# Varying an antibody against a head decoration protein

The target was the head decoration protein from Hyphomicrobiales.

Target sequence: MATTFESPVYPSDWLKHEADSYYSRDTAIIASGSGLLVSGTVLAQVSATGKYVPAAATGSDGSQIATAILLTPVDATASDAPAVIVARHAIVSHAGLTYGSTITDATKRAAAHGQLKAAGILVRQGA

Starting antibody Fv, with heavy (HC) and light (LC) chains each numbered sequentially: VH: EVTLKESGPALVKPTQTLTLTCTFSGFDYSLAVVSAGWIRQPPGKALEWLANIYSNGYKAYNPSLKNRLTISKDTSKNQVVLTMTNMDPVDTATYYCARILRRALAVWGQGTMVTVSS VL: DIQMTQSPSSLSASVGDRVTITCLASEDINNALAWYQQKPGKAPKLLIYAAAYLESGVPSRFSGSGSGTDYTLTISSLQPEDFATYYCQQYWSDSWTFGGGTKVEIK

Here is the predicted structure of the unmutated complex.
């Protein structure tokens, strides 16, 4: 099964379609302590700070709700790191996404996909 | 903790332009990475969404008011600014700003009442 | 524009009652729905986002459910402090819209 892009450029293995990049992408801060993160990492936004972390399967501070996907790789081990994220109006490949260590099974991944869908990020099966 | 406070004139005459500011405080990074919206509520009526500005600068406006609204950021003052032209008595309302987290209006200012009358 | 039809427009209930408020979208909004509580003279407060996820600090008696076009806010055991007006709001489209509100009065 092949996926055909209608937009001009998709530089990553997971980003299949987005509206205009200025409409679908945001700038963000990845919180210190998040480690080295690759493009395609599923992210959540912490309520108290507004900073992003890898999405977790459980929690109460906002980290438990997937809402974005990391576009640019970052190293947020020792300090906050600026990043570009896909925040809305996008179609992404399931196979290209990277999940945090607590999202360990298909049920938890499906929950994350439902959360991303509510943000306007559609996760598809692709080739 | 992030807090928001609206400010602007309490009284505006018909046809004048309203400028409201939303001042953010309680964070240690640039307002440029903050997404925010404006909402209004006429006395005794429902909430009405006006405009959003996202961290990347993308803007969205209520289509029925699009030609009258401008939203912007003044990062040097930690302010999000709403301008609404050609005010009319029907625009009398409490105006709120709010911070957008996870696509929802998660943190609201206290609101500022704007009355439009001769 | 996506229209949000909220019902009922008002209701009266006793402390301890189960209260249900519904919100109907004119088209599928894919769970991109929030619920807000507004007490008289106060700014709205976010209760629920993404149809069913409770915001931090919101009591567990509040819950949200639904999918597609039909969404529900439930208060499992109404408390005196729950006297307020409740609004649903879709954020699926770039043009956000609120429901007309439901005023909950405690008997």
């Amino acid at each position: 099964m092949a996926t055909t892009f209608e937009s001009p450029v998709y530089p990553s293995d997971w980003l299949k379609h987005e509206a205009d990049s200025y409409y679908s992408r945001d700038t963000a801060i990845i919180a210190s302590g998040s480690g080295l993160l690759v493009s395609g990492t599923v992210l959540a936004q912490v309520s108290a700070t507004g900073k992003y972390v890898p999405a977790a399967a459980t929690g109460s501070d906002g980290s438990q709700i997937a809402t974005a996907i990391l576009l640019t790789p970052v190293d947020a081990t020792a300090s906050d790191a600026p990043a570009v994220i896909v925040a809305r109006h996008a179609i992404v490949s399931h196979a290209g996404l990277t999940y945090g260590s607590t999202i360990t099974d298909a049920t938890k991944r499906a929950a994350a996909h439902g959360q991303l869908k509510a943000a306007g990020i559609l996760v598809r099966q692709g080739a | 903790e992030v807090t928001l406070k609206e400010s602007g004139p309490a009284l505006v005459k018909p046809t004048q332009t309203l400028t409201l500011t939303c001042t953010f405080s309680g964070f240690d990074y640039s307002l440029a990475v903050v997404s925010a919206g404006w909402i209004r509520q006429p006395p005794g009526k429902a909430l009405e969404w006006l405009a959003n500005i996202y961290s990347n600068g993308y803007k969205a406006y209520n289509p029925s008011l699009k030609n009258r609204l401008t939203i912007s950021k003044d990062t040097s003052k930690n302010q999000v600014v709403l301008t609404m032209t050609n005010m009319d008595p029907v625009d009398t309302a409490t105006y709120y700003c709010a911070r957008i987290l996870r696509r929802a209006l998660a943190v609201w200012g206290q609101g500022t009442m704007v009355t439009v009358s001769s | 524009d996506i229209q949000m039809t909220q019902s009922p427009s008002s209701l009266s209930a006793s402390v301890g009652d189960r209260v249900t408020i519904t919100c109907l979208a004119s088209e599928d909004i894919n769970n991109a729905l929030a619920w807000y509580q507004q007490k008289p003279g106060k700014a709205p407060k976010l209760l629920i986002y993404a149809a069913a996820y409770l915001e931090s600090g919101v009591p567990s008696r509040f819950s949200g459910s639904g999918s597609g076009t039909d969404y529900t806010l439930t208060i499992s055991s109404l408390q005196p402090e729950d006297f307020a007006t409740y609004y649903c709001q879709q954020y699926w489209s770039d043009s956000w819209t609120f429901g007309g509100g439901t005023k909950v009065e405690i008997k």

All structures and outcomes here were computed predictions, not laboratory measurements.

## 1. HC L101S and LC W92N

HC Leu101 rested against target Gln45 and Ser47, while LC Trp92 only grazed target Lys117, Gly120 and Leu122. Replacing both greatly reduced predicted binding relative to the start. The mutant could not be placed reliably on the target. Trading two bulky hydrophobic side chains for small polar ones may have removed packing or loop support.

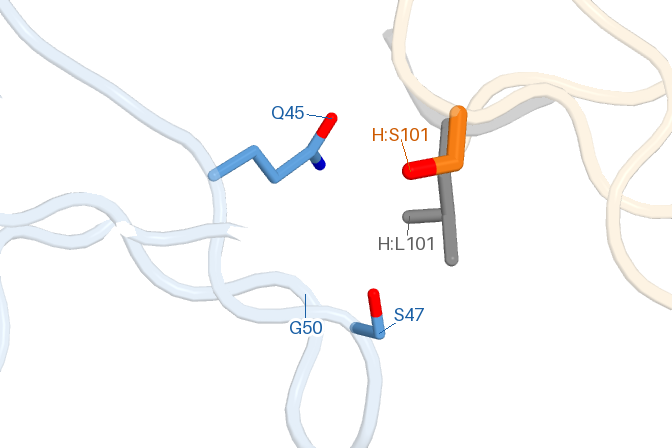
HC L101S overlaid on the earlier pose, with the old side chain gray, the new one orange, and target Gln45, Ser47 and Gly50 blue. Each close-up shows one of several predicted models, with close polar atoms joined by dashes; the text goes by what most predictions agree on, which may be fewer bonds.

## 2. HC N56H and LC Y91L

HC Asn56 hydrogen-bonded to target Asp26, Arg88 and the backbone of Tyr22 and Arg25. LC Tyr91 brushed target Ala118. Predicted binding was essentially unchanged, and the start remained the best design so far. HC His56 kept the bonds to the target backbone, suggesting that another polar side chain could serve there. LC Leu91 made no consistent contact.

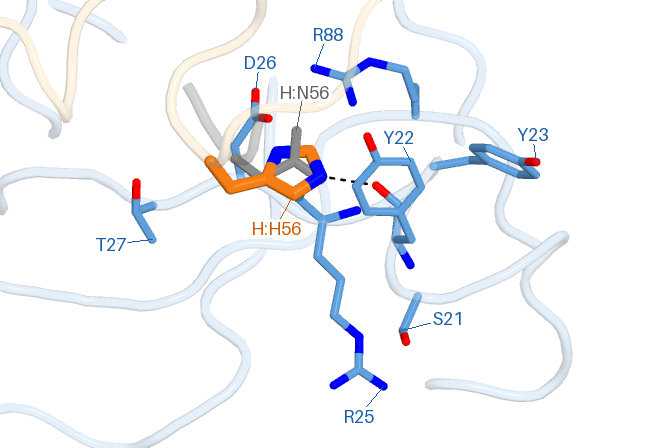
HC N56H with target Tyr22, Arg25, Asp26 and Arg88.

## 3. HC Y54F and LC Y53P

HC Tyr54 lay against target Arg88, and LC Tyr53 touched target Ile65 and hydrogen-bonded to Gln115. Predicted binding fell sharply. No reliable pose emerged, so contacts could not explain why. Proline may have distorted CDR-L2, though the lost HC hydroxyl could also have mattered.

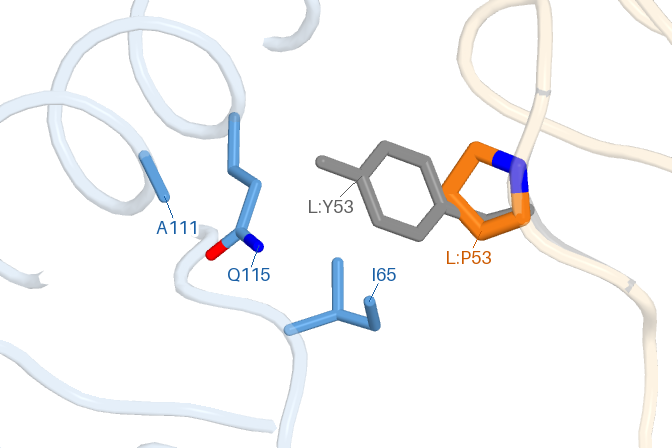
LC Y53P overlaid on the earlier pose, with target Ile65, Ala111 and Gln115.

## 4. HC A32T

HC Ala32, in CDR-H1, made only glancing contact with target Thr27. This replacement improved predicted binding and was carried forward. HC Thr32 touched the target just as lightly, but HC Ser55 gained a hydrogen bond to the target Thr27 side chain while losing one to Asp26, and HC Val33 shifted its packing from target Thr27 to Ile29. The branched threonine may have helped indirectly, by adjusting nearby loops.

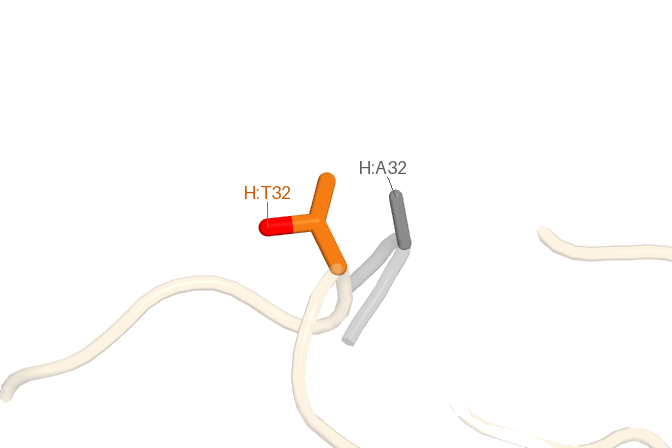
Close-up of HC A32T.

## 5. HC Y58S and LC A50F

HC Tyr58 nestled against target Tyr22 and Tyr23, whereas LC Ala50 scarcely reached target Ala118. Against the best design so far, predicted binding was much reduced. HC Ser58 held on to target Tyr22 but lost Tyr23, and LC Phe50 pressed against target Gly114, Gln115 and Ala118. Lost aromatic packing, crowding of that target helix, or both could have been responsible.

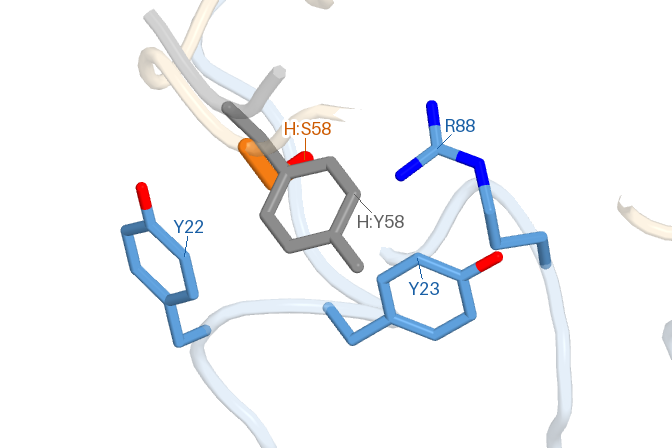
HC Y58S with target Tyr22, Tyr23 and Arg88.

## 6. HC R102S and LC Y53N

HC Arg102, in CDR-H3, hydrogen-bonded to target Gln45 and Ser47 and lay along Ile65 and Thr67. LC Tyr53 touched target Ile65 and Gln115. The mutant left predicted binding about the same and was not kept. HC Ser102 retained only its backbone hydrogen bond to target Gln45, and LC Asn53 still met target Ile65. Neither large side chain appeared essential.

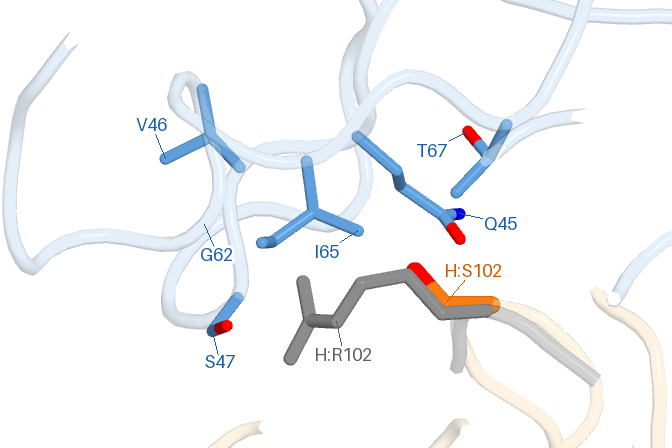
HC R102S with target Gln45, Ser47, Ile65 and Thr67.

## 7. HC Y58V and HC R102V

Valines replaced HC Tyr58, beside target Tyr22 and Tyr23, and HC Arg102, bonded to target Gln45 and Ser47. A large reduction in predicted binding followed. HC Val58 still touched both tyrosines, but HC Val102 lost the backbone hydrogen bond that serine had preserved. That bond may have mattered, or HC position 58 may have needed a broad ring rather than mere contact.

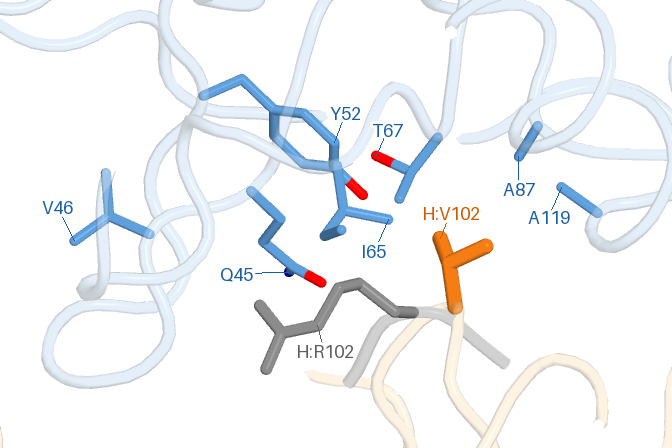
HC R102V with target Gln45, Ile65 and Thr67.

## 8. HC Y29L

HC Tyr29, in CDR-H1, leaned on target Thr49 and hydrogen-bonded to its backbone. With leucine, predicted binding was roughly unchanged, so tyrosine stayed. HC Leu29 instead contacted target Ile29, Gly50 and Lys51, and this packing plausibly offset the missing hydrogen bond.

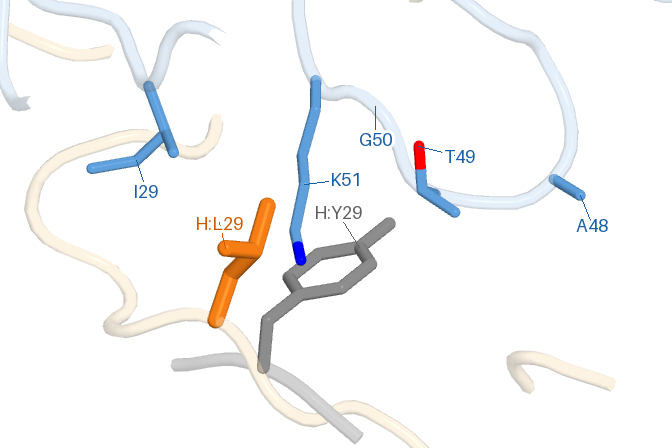
HC Y29L with target Ile29, Thr49, Gly50 and Lys51.

## 9. LC A32Y and LC Y91L

LC Ala32 and LC Tyr91 both skimmed target Ala118. Together, the replacements strongly reduced predicted binding, leaving no dependable model of the complex. Since LC Y91L had been tolerated in mutant 2, crowding by the new tyrosine was the likelier cause, although it was not tested alone.

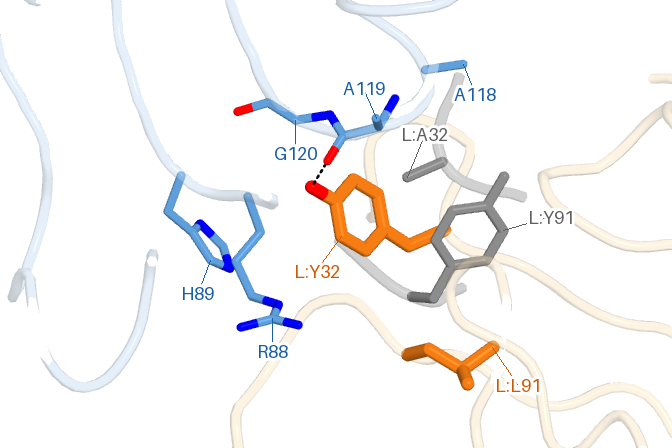
LC A32Y and LC Y91L with target Arg88, His89, Ala118, Ala119 and Gly120.

## 10. HC S55K and HC L101F

HC Ser55 hydrogen-bonded to target Thr27, in a strand, and HC Leu101 sat against target Gln45 and Ser47. Predicted binding dropped far below that of the best design so far. The mutant's placement was too uncertain to assign contacts. Both new side chains were larger, and either might have overfilled a snug site.

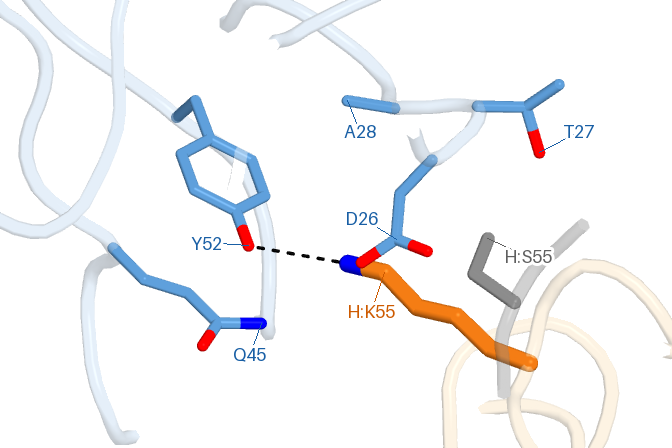
HC S55K with target Asp26, Thr27, Ala28 and Gln45.

## 11. HC N56S and HC R103N

HC Asn56 hydrogen-bonded to target Tyr22, Arg25, Asp26 and Thr27. HC Arg103 bonded to target Tyr23 and the Ala119 backbone while lying against Arg88. Predicted binding improved, and both replacements joined the best design so far.

The smaller HC Ser56 kept the bonds to the backbone of target Tyr22 and Arg25. HC Asn103 hydrogen-bonded to target Arg88 and the Ala87 backbone. Giving that arginine a neutral partner in place of another positive charge may have helped, but the two replacements' effects could not be separated.

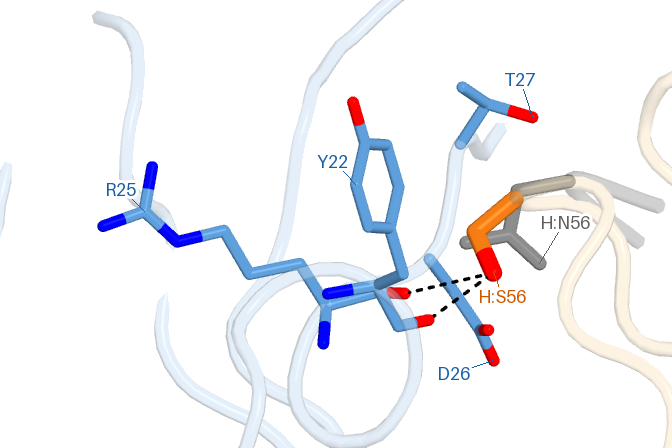
HC N56S with target Tyr22, Arg25, Asp26 and Thr27.

## 12. HC V33Y and LC D94R

HC Val33 covered target Thr27, Ala28 and Ile29, and LC Asp94, in CDR-L3, touched target Tyr23. This pair improved predicted binding and was retained.

HC Tyr33 kept those strand contacts and extended to target Pro82. LC Arg94 still touched target Tyr23 and added a salt bridge with Asp20. Broader packing and a complementary charge were both plausible contributors, though neither was tested separately.

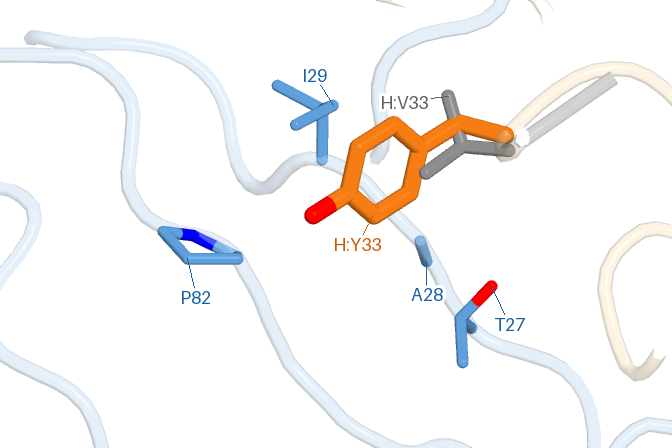
HC V33Y with target Thr27, Ala28, Ile29 and Pro82.

## 13. HC R102S and LC Y49I

HC Arg102 contacted target Gln45, Ser47, Ile65 and Thr67, and the framework residue LC Tyr49 also met target Ile65. Predicted binding showed no clear change, so neither replacement was adopted. LC Ile49 preserved the hydrophobic contact, while HC Ser102 again kept its backbone bond to target Gln45. As in mutant 6, the arginine side chain seemed dispensable.

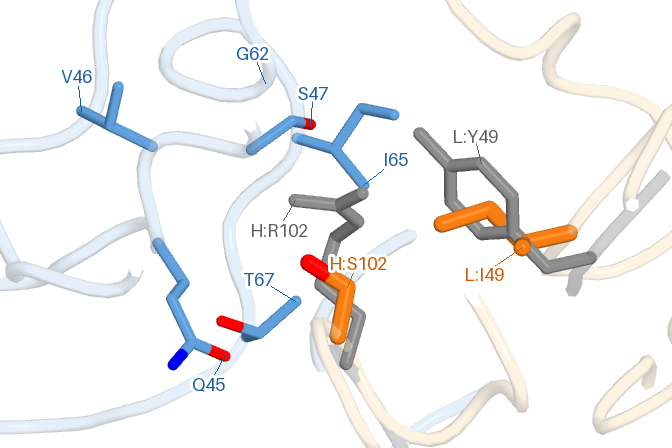
HC R102S and LC Y49I with target Gln45, Ser47, Ile65 and Thr67.

## 14. HC S55T

HC Ser55, in CDR-H2, hydrogen-bonded to target Asp26 and Thr27. Threonine left predicted binding essentially unchanged and was not carried forward. HC Thr55 bonded to and packed against both residues, while HC Ser56 lost its bond to the target Arg25 backbone. The site apparently accommodated an extra methyl group alongside the hydroxyl.

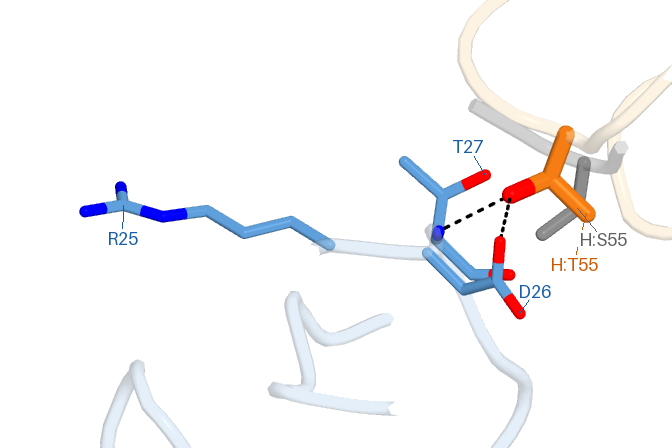
HC S55T with target Arg25, Asp26 and Thr27.

## What the predictions favor

Mutant 12 ranked best overall, with predicted binding greatly improved over the start. It carried HC A32T, HC V33Y, HC N56S, HC R103N and LC D94R.

Final sequence: VH: EVTLKESGPALVKPTQTLTLTCTFSGFDYSLTYVSAGWIRQPPGKALEWLANIYSSGYKAYNPSLKNRLTISKDTSKNQVVLTMTNMDPVDTATYYCARILRNALAVWGQGTMVTVSS VL: DIQMTQSPSSLSASVGDRVTITCLASEDINNALAWYQQKPGKAPKLLIYAAAYLESGVPSRFSGSGSGTDYTLTISSLQPEDFATYYCQQYWSRSWTFGGGTKVEIK

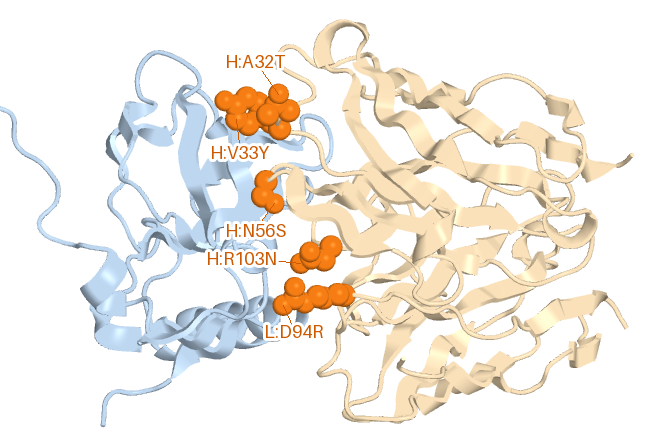
The final complex, with the target pale blue, the binder pale orange and side chains that differ from the start as orange spheres.

Along target Tyr22 to Ile29, the predictions favor small hydrogen-bonding residues at HC 55 and 56, flanked by aromatic rings at HC 33 and 58. Threonine at HC 32 was the only replacement shown to improve predicted binding by itself. The preferred designs also suited the target's charges, with neutral HC Asn103 beside target Arg88 and positive LC Arg94 opposite target Asp20, although each arrived with another replacement.

Around target Gln45, the predictions favor keeping leucine at HC 101 and the backbone hydrogen bond from HC 102. There was some freedom in the side chains at HC 29, HC 102, LC 49 and LC 53.

The warnings all came from paired replacements, so they remain tentative. The predictions argue against removing the ring at HC 58, putting serine or phenylalanine at HC 101, or placing valine at HC 102 or proline at LC 53. They also disfavor large side chains at HC 55 and at LC 32 and LC 50, which face the target helix around Ala118.